The site on this carboxymuconolactone decarboxylase family protein from Ancylobacter poses a mixed chemical problem. Its helices and an adjoining loop present aliphatic and aromatic side chains alongside glutamates, arginines and exposed backbone. A binder has to cover the nonpolar surface while leaving the polar groups with partners or access to water.

Target sequence: MNAAPQTLTPDERQALSAIADVLIPRFAHMPSASDVELCGPPIDRALGARPDLLATARSLAKQARGSHAEDIVREIEVDDPKTLNAVLQLMAGAYFMLPEVRSILGYAGQERR

Starting nanobody (VHH): DVQLVESGGGLVQPGGSLRLSCAYSGSIFVNKVIDWYRQAPGKERELVAGIEIHRVLGADSTNYADSVKGRFTISRDSAKNTVYLQMNSLKPEDTAVYYCNARPLRSGEGGGYWGQGTQVTVSS

Here is the predicted structure of the unmutated complex.
Amino acid sequence: MNAAPQTLTPDERQALSAIADVLIPRFAHMPSASDVELCGPPIDRALGARPDLLATARSLAKQARGSHAEDIVREIEVDDPKTLNAVLQLMAGAYFMLPEVRSILGYAGQERR
Amino acid sequence: DVQLVESGGGLVQPGGSLRLSCAYSGSIFVNKVIDWYRQAPGKERELVAGIEIHRVLGADSTNYADSVKGRFTISRDSAKNTVYLQMNSLKPEDTAVYYCNARPLRSGEGGGYWGQGTQVTVSS
């Protein structure tokens, strides 16, 4: 039984998804965080590898409830850069390990060769 | 707090070139737009060129006003937190104070932080 990694709630995932779209918007050929459902199974895999970040993710989700995600990101950039860096590591890790994303990056590299 | 410092302005003859620099403190916006604006005496400030900088995605996007396309190039050096505006084939109508502006990606145009400006004068 894997009780510890359960447990972003649906509301926490919704709040983190809004944050994730600020950090990873749709751009050029790259999908946004919500295009790949980053705060579903991908973030669960990332938290499995980094269970020490679960409390940080939950705290950010709580902080973001009822607030505009852009404002929360700007606030933590100034007031709590350690939290921002931890969340960036978590979400970038979840994002760049996705086969869909890796395939896009592989095409760009192959075009140079 | 973000501070922006422009440099590289000066006096140049028509047809000449200048390279402006905008150095900004820190990397405090995750995804940002750095814009160059200019304002000639008696005229409204106008957007000249912009660069979107994406921290996680690691890609840039540039845009230009029609009046400078093909003559001006915006670029950056992420190692130095600096954006450049290479201005070639300068014309007297390019004479203005040039400002850089840094804002979060989804903010409105003209928000965020401004530098003090650097004078560019194109004259015989």

Numbering is sequential along each chain, with no antibody scheme, and all mutations are in the binder. Structures and effects on binding alike are computed, and none has been tested by experiment.

At the start, binder CDR1 meets target V22, L23, E77 and L84, while CDR2 gathers around target F27 and reaches toward L88, A92 and Y95.

## Step 1: R106S

R106S raises predicted affinity and becomes the running best. The CDR3 arginine only grazes target P25 and E70, whereas serine hydrogen-bonds to E70. A short, well-placed hydroxyl seems to serve this carboxylate better than a flexible positive side chain that hardly engages it.

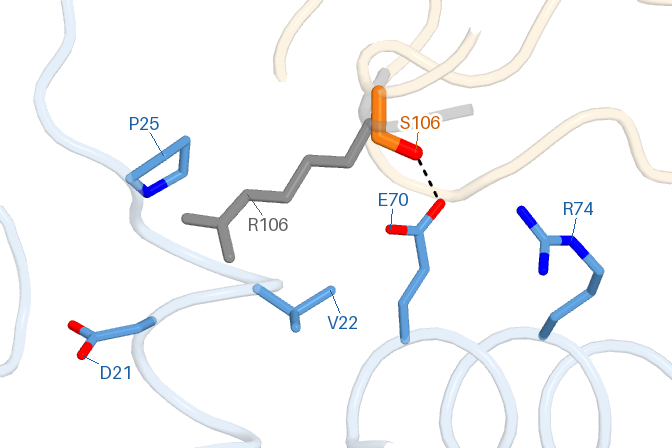
R106S near target P25 and E70, with the old side chain gray, the new one orange and target residues blue. Only one of the repeated predictions is pictured each time, with dashes for its possible hydrogen bonds; the text goes by what most predictions agree on, which may be fewer bonds.

## Step 2: E52P

With E52P, predicted affinity falls sharply, so E52 stays. This CDR2 glutamate rests against target F27, and the variant cannot be placed reliably. Proline restricts the backbone and removes its amide hydrogen, which may distort the start of the loop.

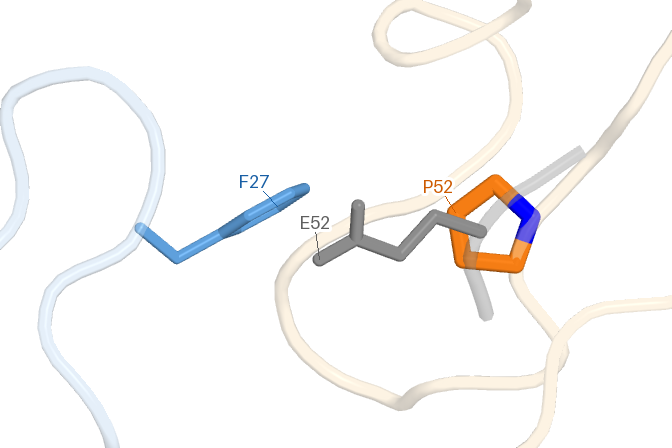
E52P beside target F27, overlaid on the earlier pose.

## Step 3: F29W/V30I/K32H

F29W/V30I/K32H scores above the running best and is carried forward. In CDR1, W29 keeps phenylalanine's contacts with target E70 and R74 but drops V22 and V73. I30 retains target L23 and V73, losing L84 and a backbone hydrogen bond to E77. Neither residue at position 32 makes steady contact.

Elsewhere, binder S27 trades target E77 for a backbone hydrogen bond to R74, binder L57 gains target F96, and binder R55 loses its bond to target N85. The benefit may come from this wider rearrangement, and no single mutation can be credited.

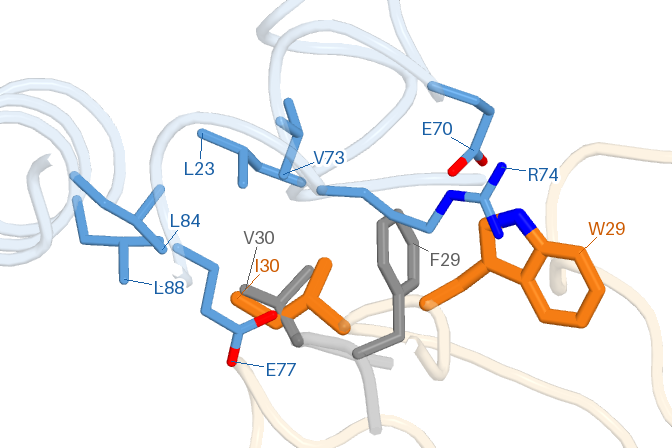
V30I and F29W among target L23, E70, V73, R74 and E77.

## Step 4: N31I/L105P

N31I/L105P is predicted to bind more tightly, and both mutations are kept. CDR1 position 31 gives up its hydrogen bonds to the backbone of target V22 and L23, and isoleucine finds no steady partner. CDR3 position 105 moves from target P25 to E70.

The pose shifts as well. Binder W29 leaves target E70 and R74 for L23, the backbone of binder I28 bonds to target E77, and binder S27 now bonds to the backbone of target R74. A more nonpolar setting for the indole plausibly helps offset the lost bonds.

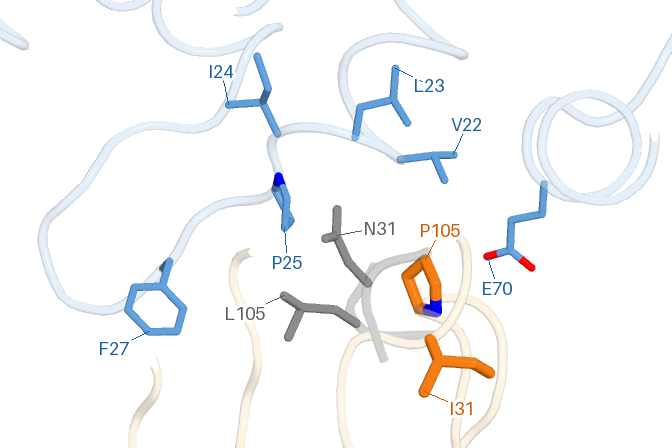
N31I and L105P with target V22, L23, P25 and E70.

## Step 5: I30Y/A59I

I30Y/A59I underperforms in silico and is dropped. In the shifted pose, I30 lies against target E70, V73 and R74, and tyrosine loses E70. CDR2 position 59 touches target F27 with either side chain. A poorly fitting ring at 30 is one explanation, though added bulk at 59 could contribute.

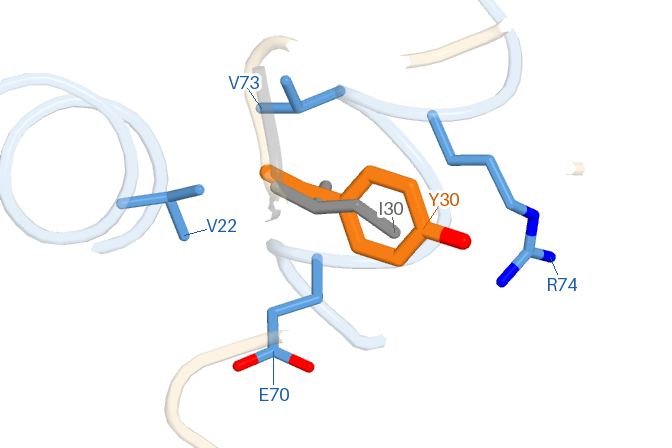
I30Y beside target E70, V73 and R74.

## Step 6: S27Y/S106N

Predicted affinity is far lower with S27Y/S106N, so both serines remain. S27 hydrogen-bonds to the backbone of target R74, and S106 bonds to target E70 through both side chain and backbone. The variant has no dependable pose, but larger residues may be unable to reproduce these close polar contacts.

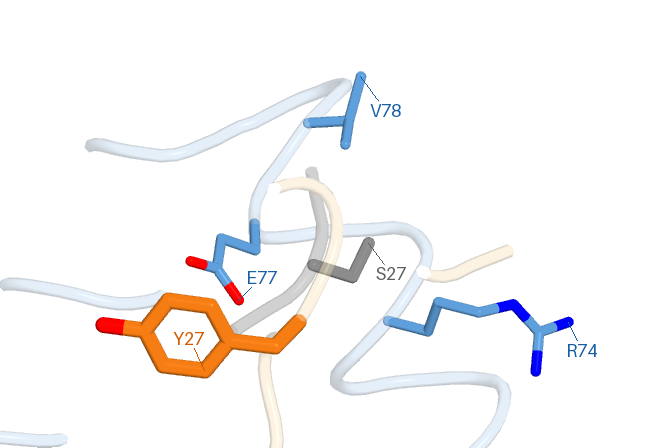
S27Y on the earlier pose, near target R74, E77 and V78.

## Step 7: I30T/L57R

I30T/L57R scores far below the running best and is discarded. Its placement is uncertain, leaving only the old contacts as evidence. Threonine offers less nonpolar surface to target V73 and its neighbors, while arginine brings a charge to where CDR2's L57 meets target F27, M30 and F96. Either could be costly.

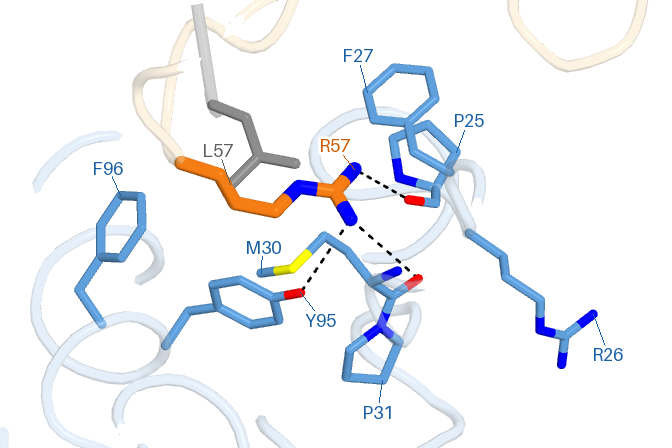
L57R with target F27, M30, Y95 and F96.

## Step 8: E52V/V56F

E52V/V56F is predicted to bind much more weakly and is not kept. In the running best, E52 touches target F27, and V56 sits among target I24, A92 and F96. No trustworthy pose emerges for the variant. Phenylalanine may overfill valine's space, and replacing E52 may carry its own penalty.

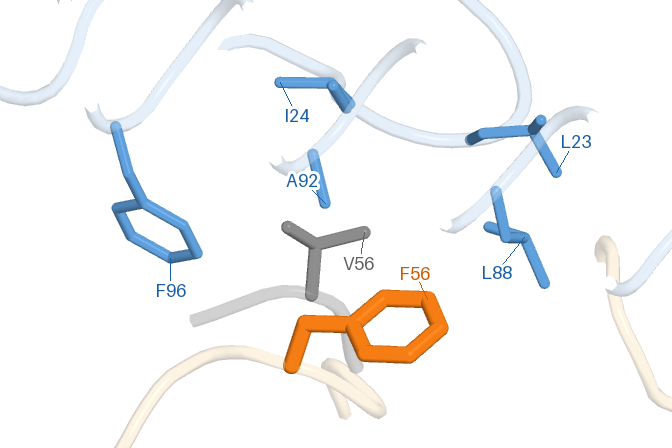
V56F overlaid on the earlier pose, among target I24, A92 and F96.

## Step 9: S27E/L57I

After S27E/L57I, predicted affinity falls steeply, and the running best stands. Glutamate touches target R74 and V78 but lacks serine's hydrogen bond to the R74 backbone. Isoleucine keeps target M30 while losing F27 and F96, suggesting that the position of leucine's branch matters for reaching those rings. The two costs cannot be separated.

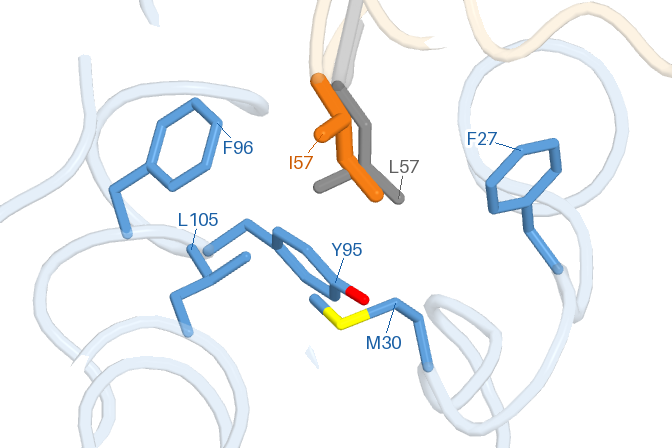
L57I near target F27, M30 and F96.

## Step 10: W29Q/I30L

W29Q/I30L underperforms badly in silico and is set aside. W29 lies against target L23, E77, L84 and L88, with its backbone bonded to E77, and glutamine would probably cover much less of that largely nonpolar patch. Leucine also reshapes position 30. With no reliable pose, the loss cannot be assigned to either.

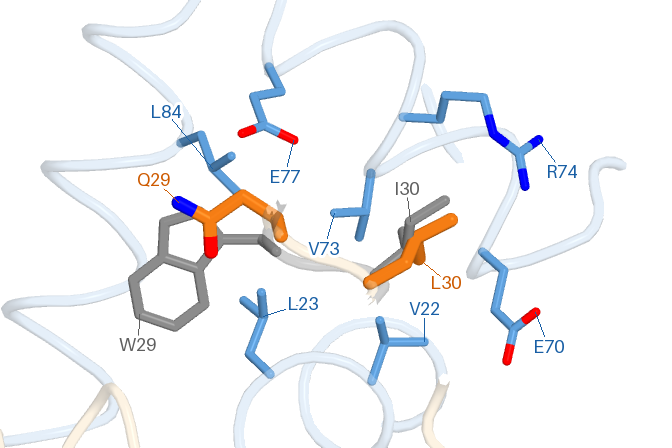
W29Q and I30L with target L23, V73, E77 and L84.

## Step 11: I30L

I30L alone scores far below the running best, so isoleucine stays. Leucine holds target E70 and R74 but loses V73. Binder S27 also loses its bond to the target R74 backbone, and a new contact between binder P105 and target P25 does not compensate. The two side chains are isomers, which points to shape as the cause. This mutation could account for the previous result without W29Q.

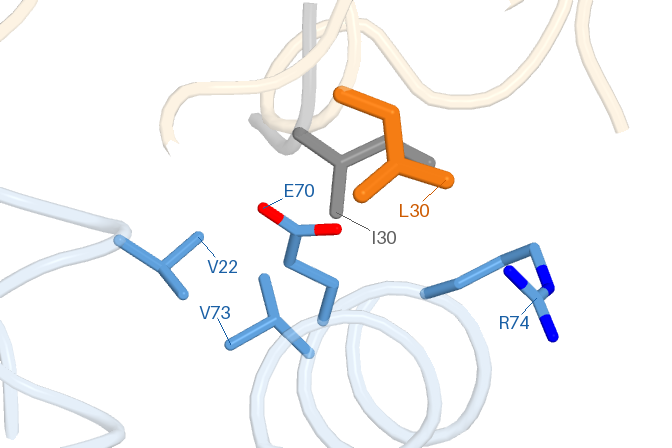
I30L against target V22, E70, V73 and R74.

## Step 12: P105K/Y113Q

Predicted affinity rises with P105K/Y113Q, the new running best. Lysine exchanges proline's contact with target E70 for a hydrogen bond to the backbone of target R26, although binder S106 loses its backbone bond to target E70. Y113 only brushes target R74, and glutamine has no steady contact. Lysine's reach to the target loop is a plausible source of the gain, but it is not tested alone.

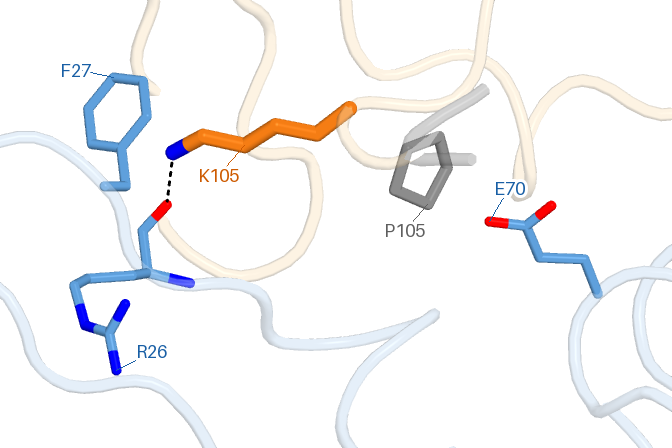
P105K with target R26, F27 and E70.

## Step 13: S27Q/L57F/A59S

For S27Q/L57F/A59S, predicted affinity is much lower, and nothing is carried forward. The variant cannot be positioned with confidence. Glutamine may be too long for serine's bond to target R74, phenylalanine may crowd leucine's place among target F27, M30 and F96, and serine adds polarity where A59 meets target F27.

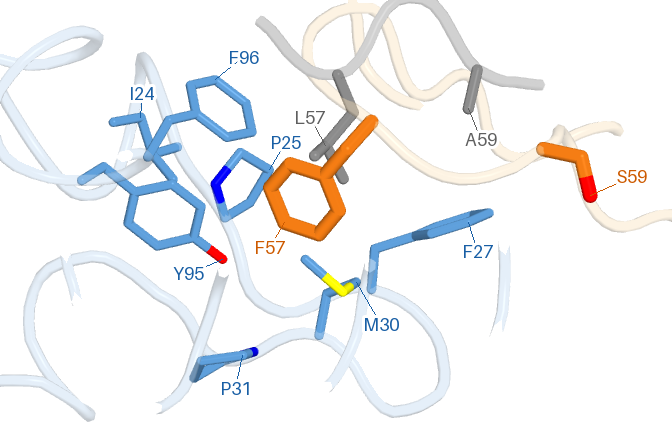
L57F and A59S near target F27, M30 and F96.

## Step 14: I28K/E52I

I28K/E52I is predicted to bind far more weakly and is dropped. I28 bonds to target E77 through its backbone, which lysine could also do, so that contact does not explain the loss. Isoleucine at 52 should suit target F27 on hydrophobicity alone, yet no reliable pose results. Glutamate may help support the shape of CDR2.

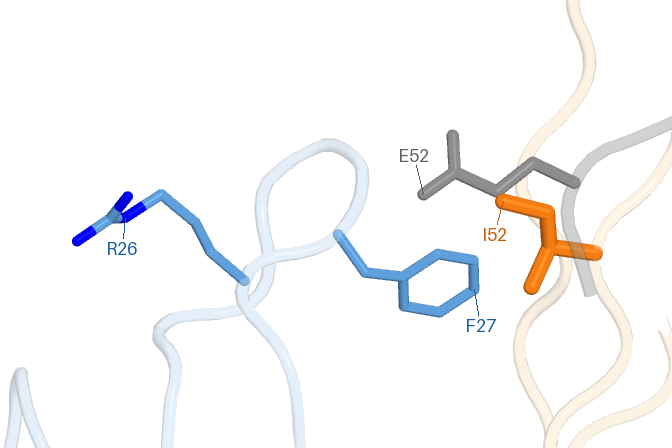
E52I beside target R26 and F27.

## Step 15: I30Q

Predicted affinity falls heavily with I30Q, leaving the running best unchanged. The new contacts are uncertain, but a flexible polar amide seems a poor substitute for a compact hydrocarbon against target E70, V73 and R74. Together with I30L, this suggests a need for isoleucine's particular nonpolar shape.

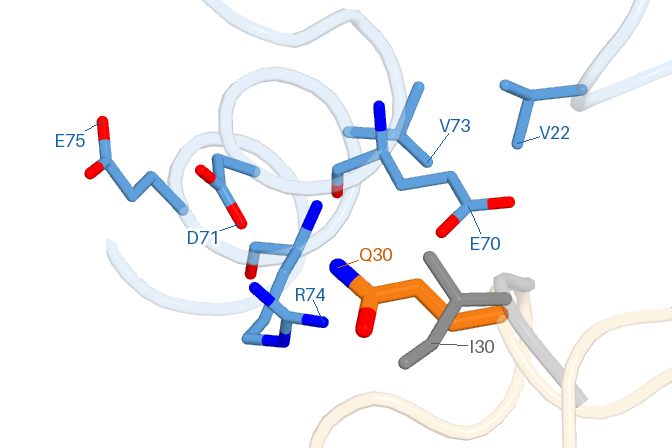
I30Q superimposed on the earlier pose, near target E70, V73 and R74.

## Step 16: H54W/S106N

H54W/S106N scores far below the running best and is rejected. In CDR2, H54 nestles against target I24, P25 and F27 and hydrogen-bonds to the P25 backbone, while S106 bonds to target E70. The variant's pose is unresolved. The indole may be too large, and asparagine may misplace the hydrogen-bond donor.

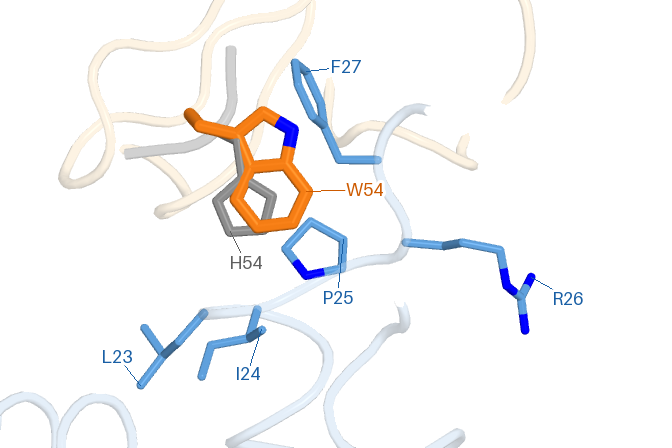
H54W laid over the earlier pose, with target I24, P25 and F27.

## Step 17: I53M/H54I

I53M/H54I underperforms by a wide margin in silico and is not retained. Position 53 goes from skimming target F27 to no steady contact. I54 keeps target P25 and F27 but loses I24 and the backbone hydrogen bond, which its hydrocarbon side chain cannot make.

Binder H32, by now resting on target V22, loses that packing. Binder V56 swaps target F96 for L23, and binder L57 gains target Y95. Histidine's mix of packing and hydrogen bonding looks valuable, though I53M may share responsibility.

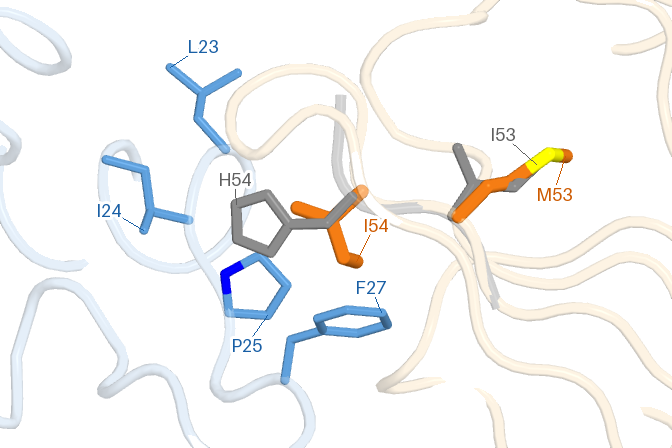
H54I and I53M with target L23, I24, P25 and F27.

## Step 18: L57F/S106Y

With L57F/S106Y, predicted affinity is far lower, and both mutations are discarded. No dependable pose is found. Rings replace the leucine beside target F27, M30 and F96 and the serine bonded to target E70, so crowding at either site is possible.

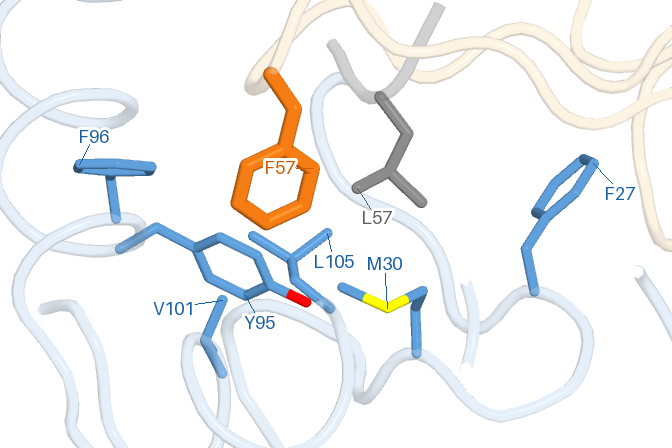
L57F among target F27, M30, Y95 and F96.

## Step 19: P104S

P104S scores about level with the running best, which stays as it is. In CDR3, proline's packing against target E70 becomes a serine hydrogen bond, and binder K105 gains contact with target P25. The exchange appears roughly even.

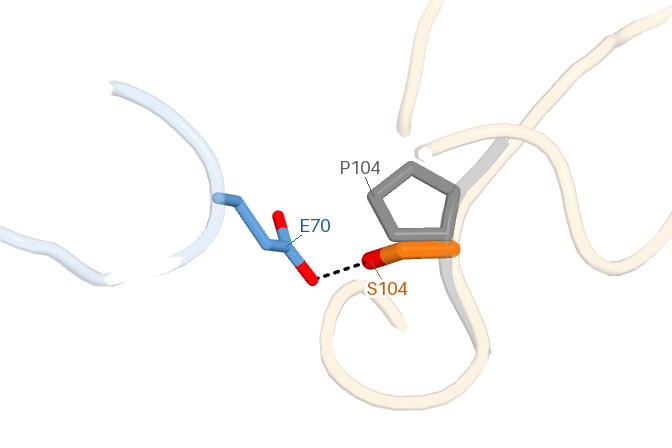
P104S beside target E70.

## The resulting design

The overall best is the design from step 12, with predicted affinity far higher than at the start. It carries F29W/V30I/N31I/K32H/L105K/R106S/Y113Q.

Final sequence: DVQLVESGGGLVQPGGSLRLSCAYSGSIWIIHVIDWYRQAPGKERELVAGIEIHRVLGADSTNYADSVKGRFTISRDSAKNTVYLQMNSLKPEDTAVYYCNARPKSSGEGGGQWGQGTQVTVSS

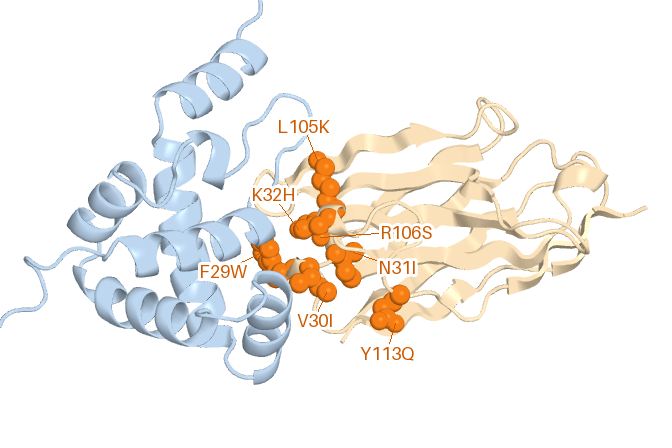
The final complex, with the target pale blue, the binder pale orange and side chains that differ from the start as orange spheres.

## What this target wants from a binder

Along the target helices, the predictions favor closely fitted nonpolar residues in CDR1. W29 covers target L23, L84 and L88, and I30 fits against target E70, V73 and R74. The evidence is firmest at 30, where leucine and glutamine each sharply lower predicted affinity alone.

Around target F27 and F96, the favored CDR2 has medium-sized aliphatic residues, V56 and L57, supported by E52, A59 and framework S61. H54 adds a compact ring that both packs and hydrogen-bonds.

The favored polar contacts often use target backbone: binder S27, H32, H54 and K105 bond to that of target R74, V22, P25 and R26, respectively. Target E77 pairs with the CDR1 backbone, and target E70 with a small hydroxyl at binder position 106. Position 104 accepts proline or serine.

The predictions argue against proline at 52 and against assuming that leucine and isoleucine are interchangeable. Less directly, since the mutations come in combinations, they also disfavor larger residues at 27 and 106, aromatic bulk at 56 or 57, positive charge at 57, and hydrophobic replacements for E52 or H54.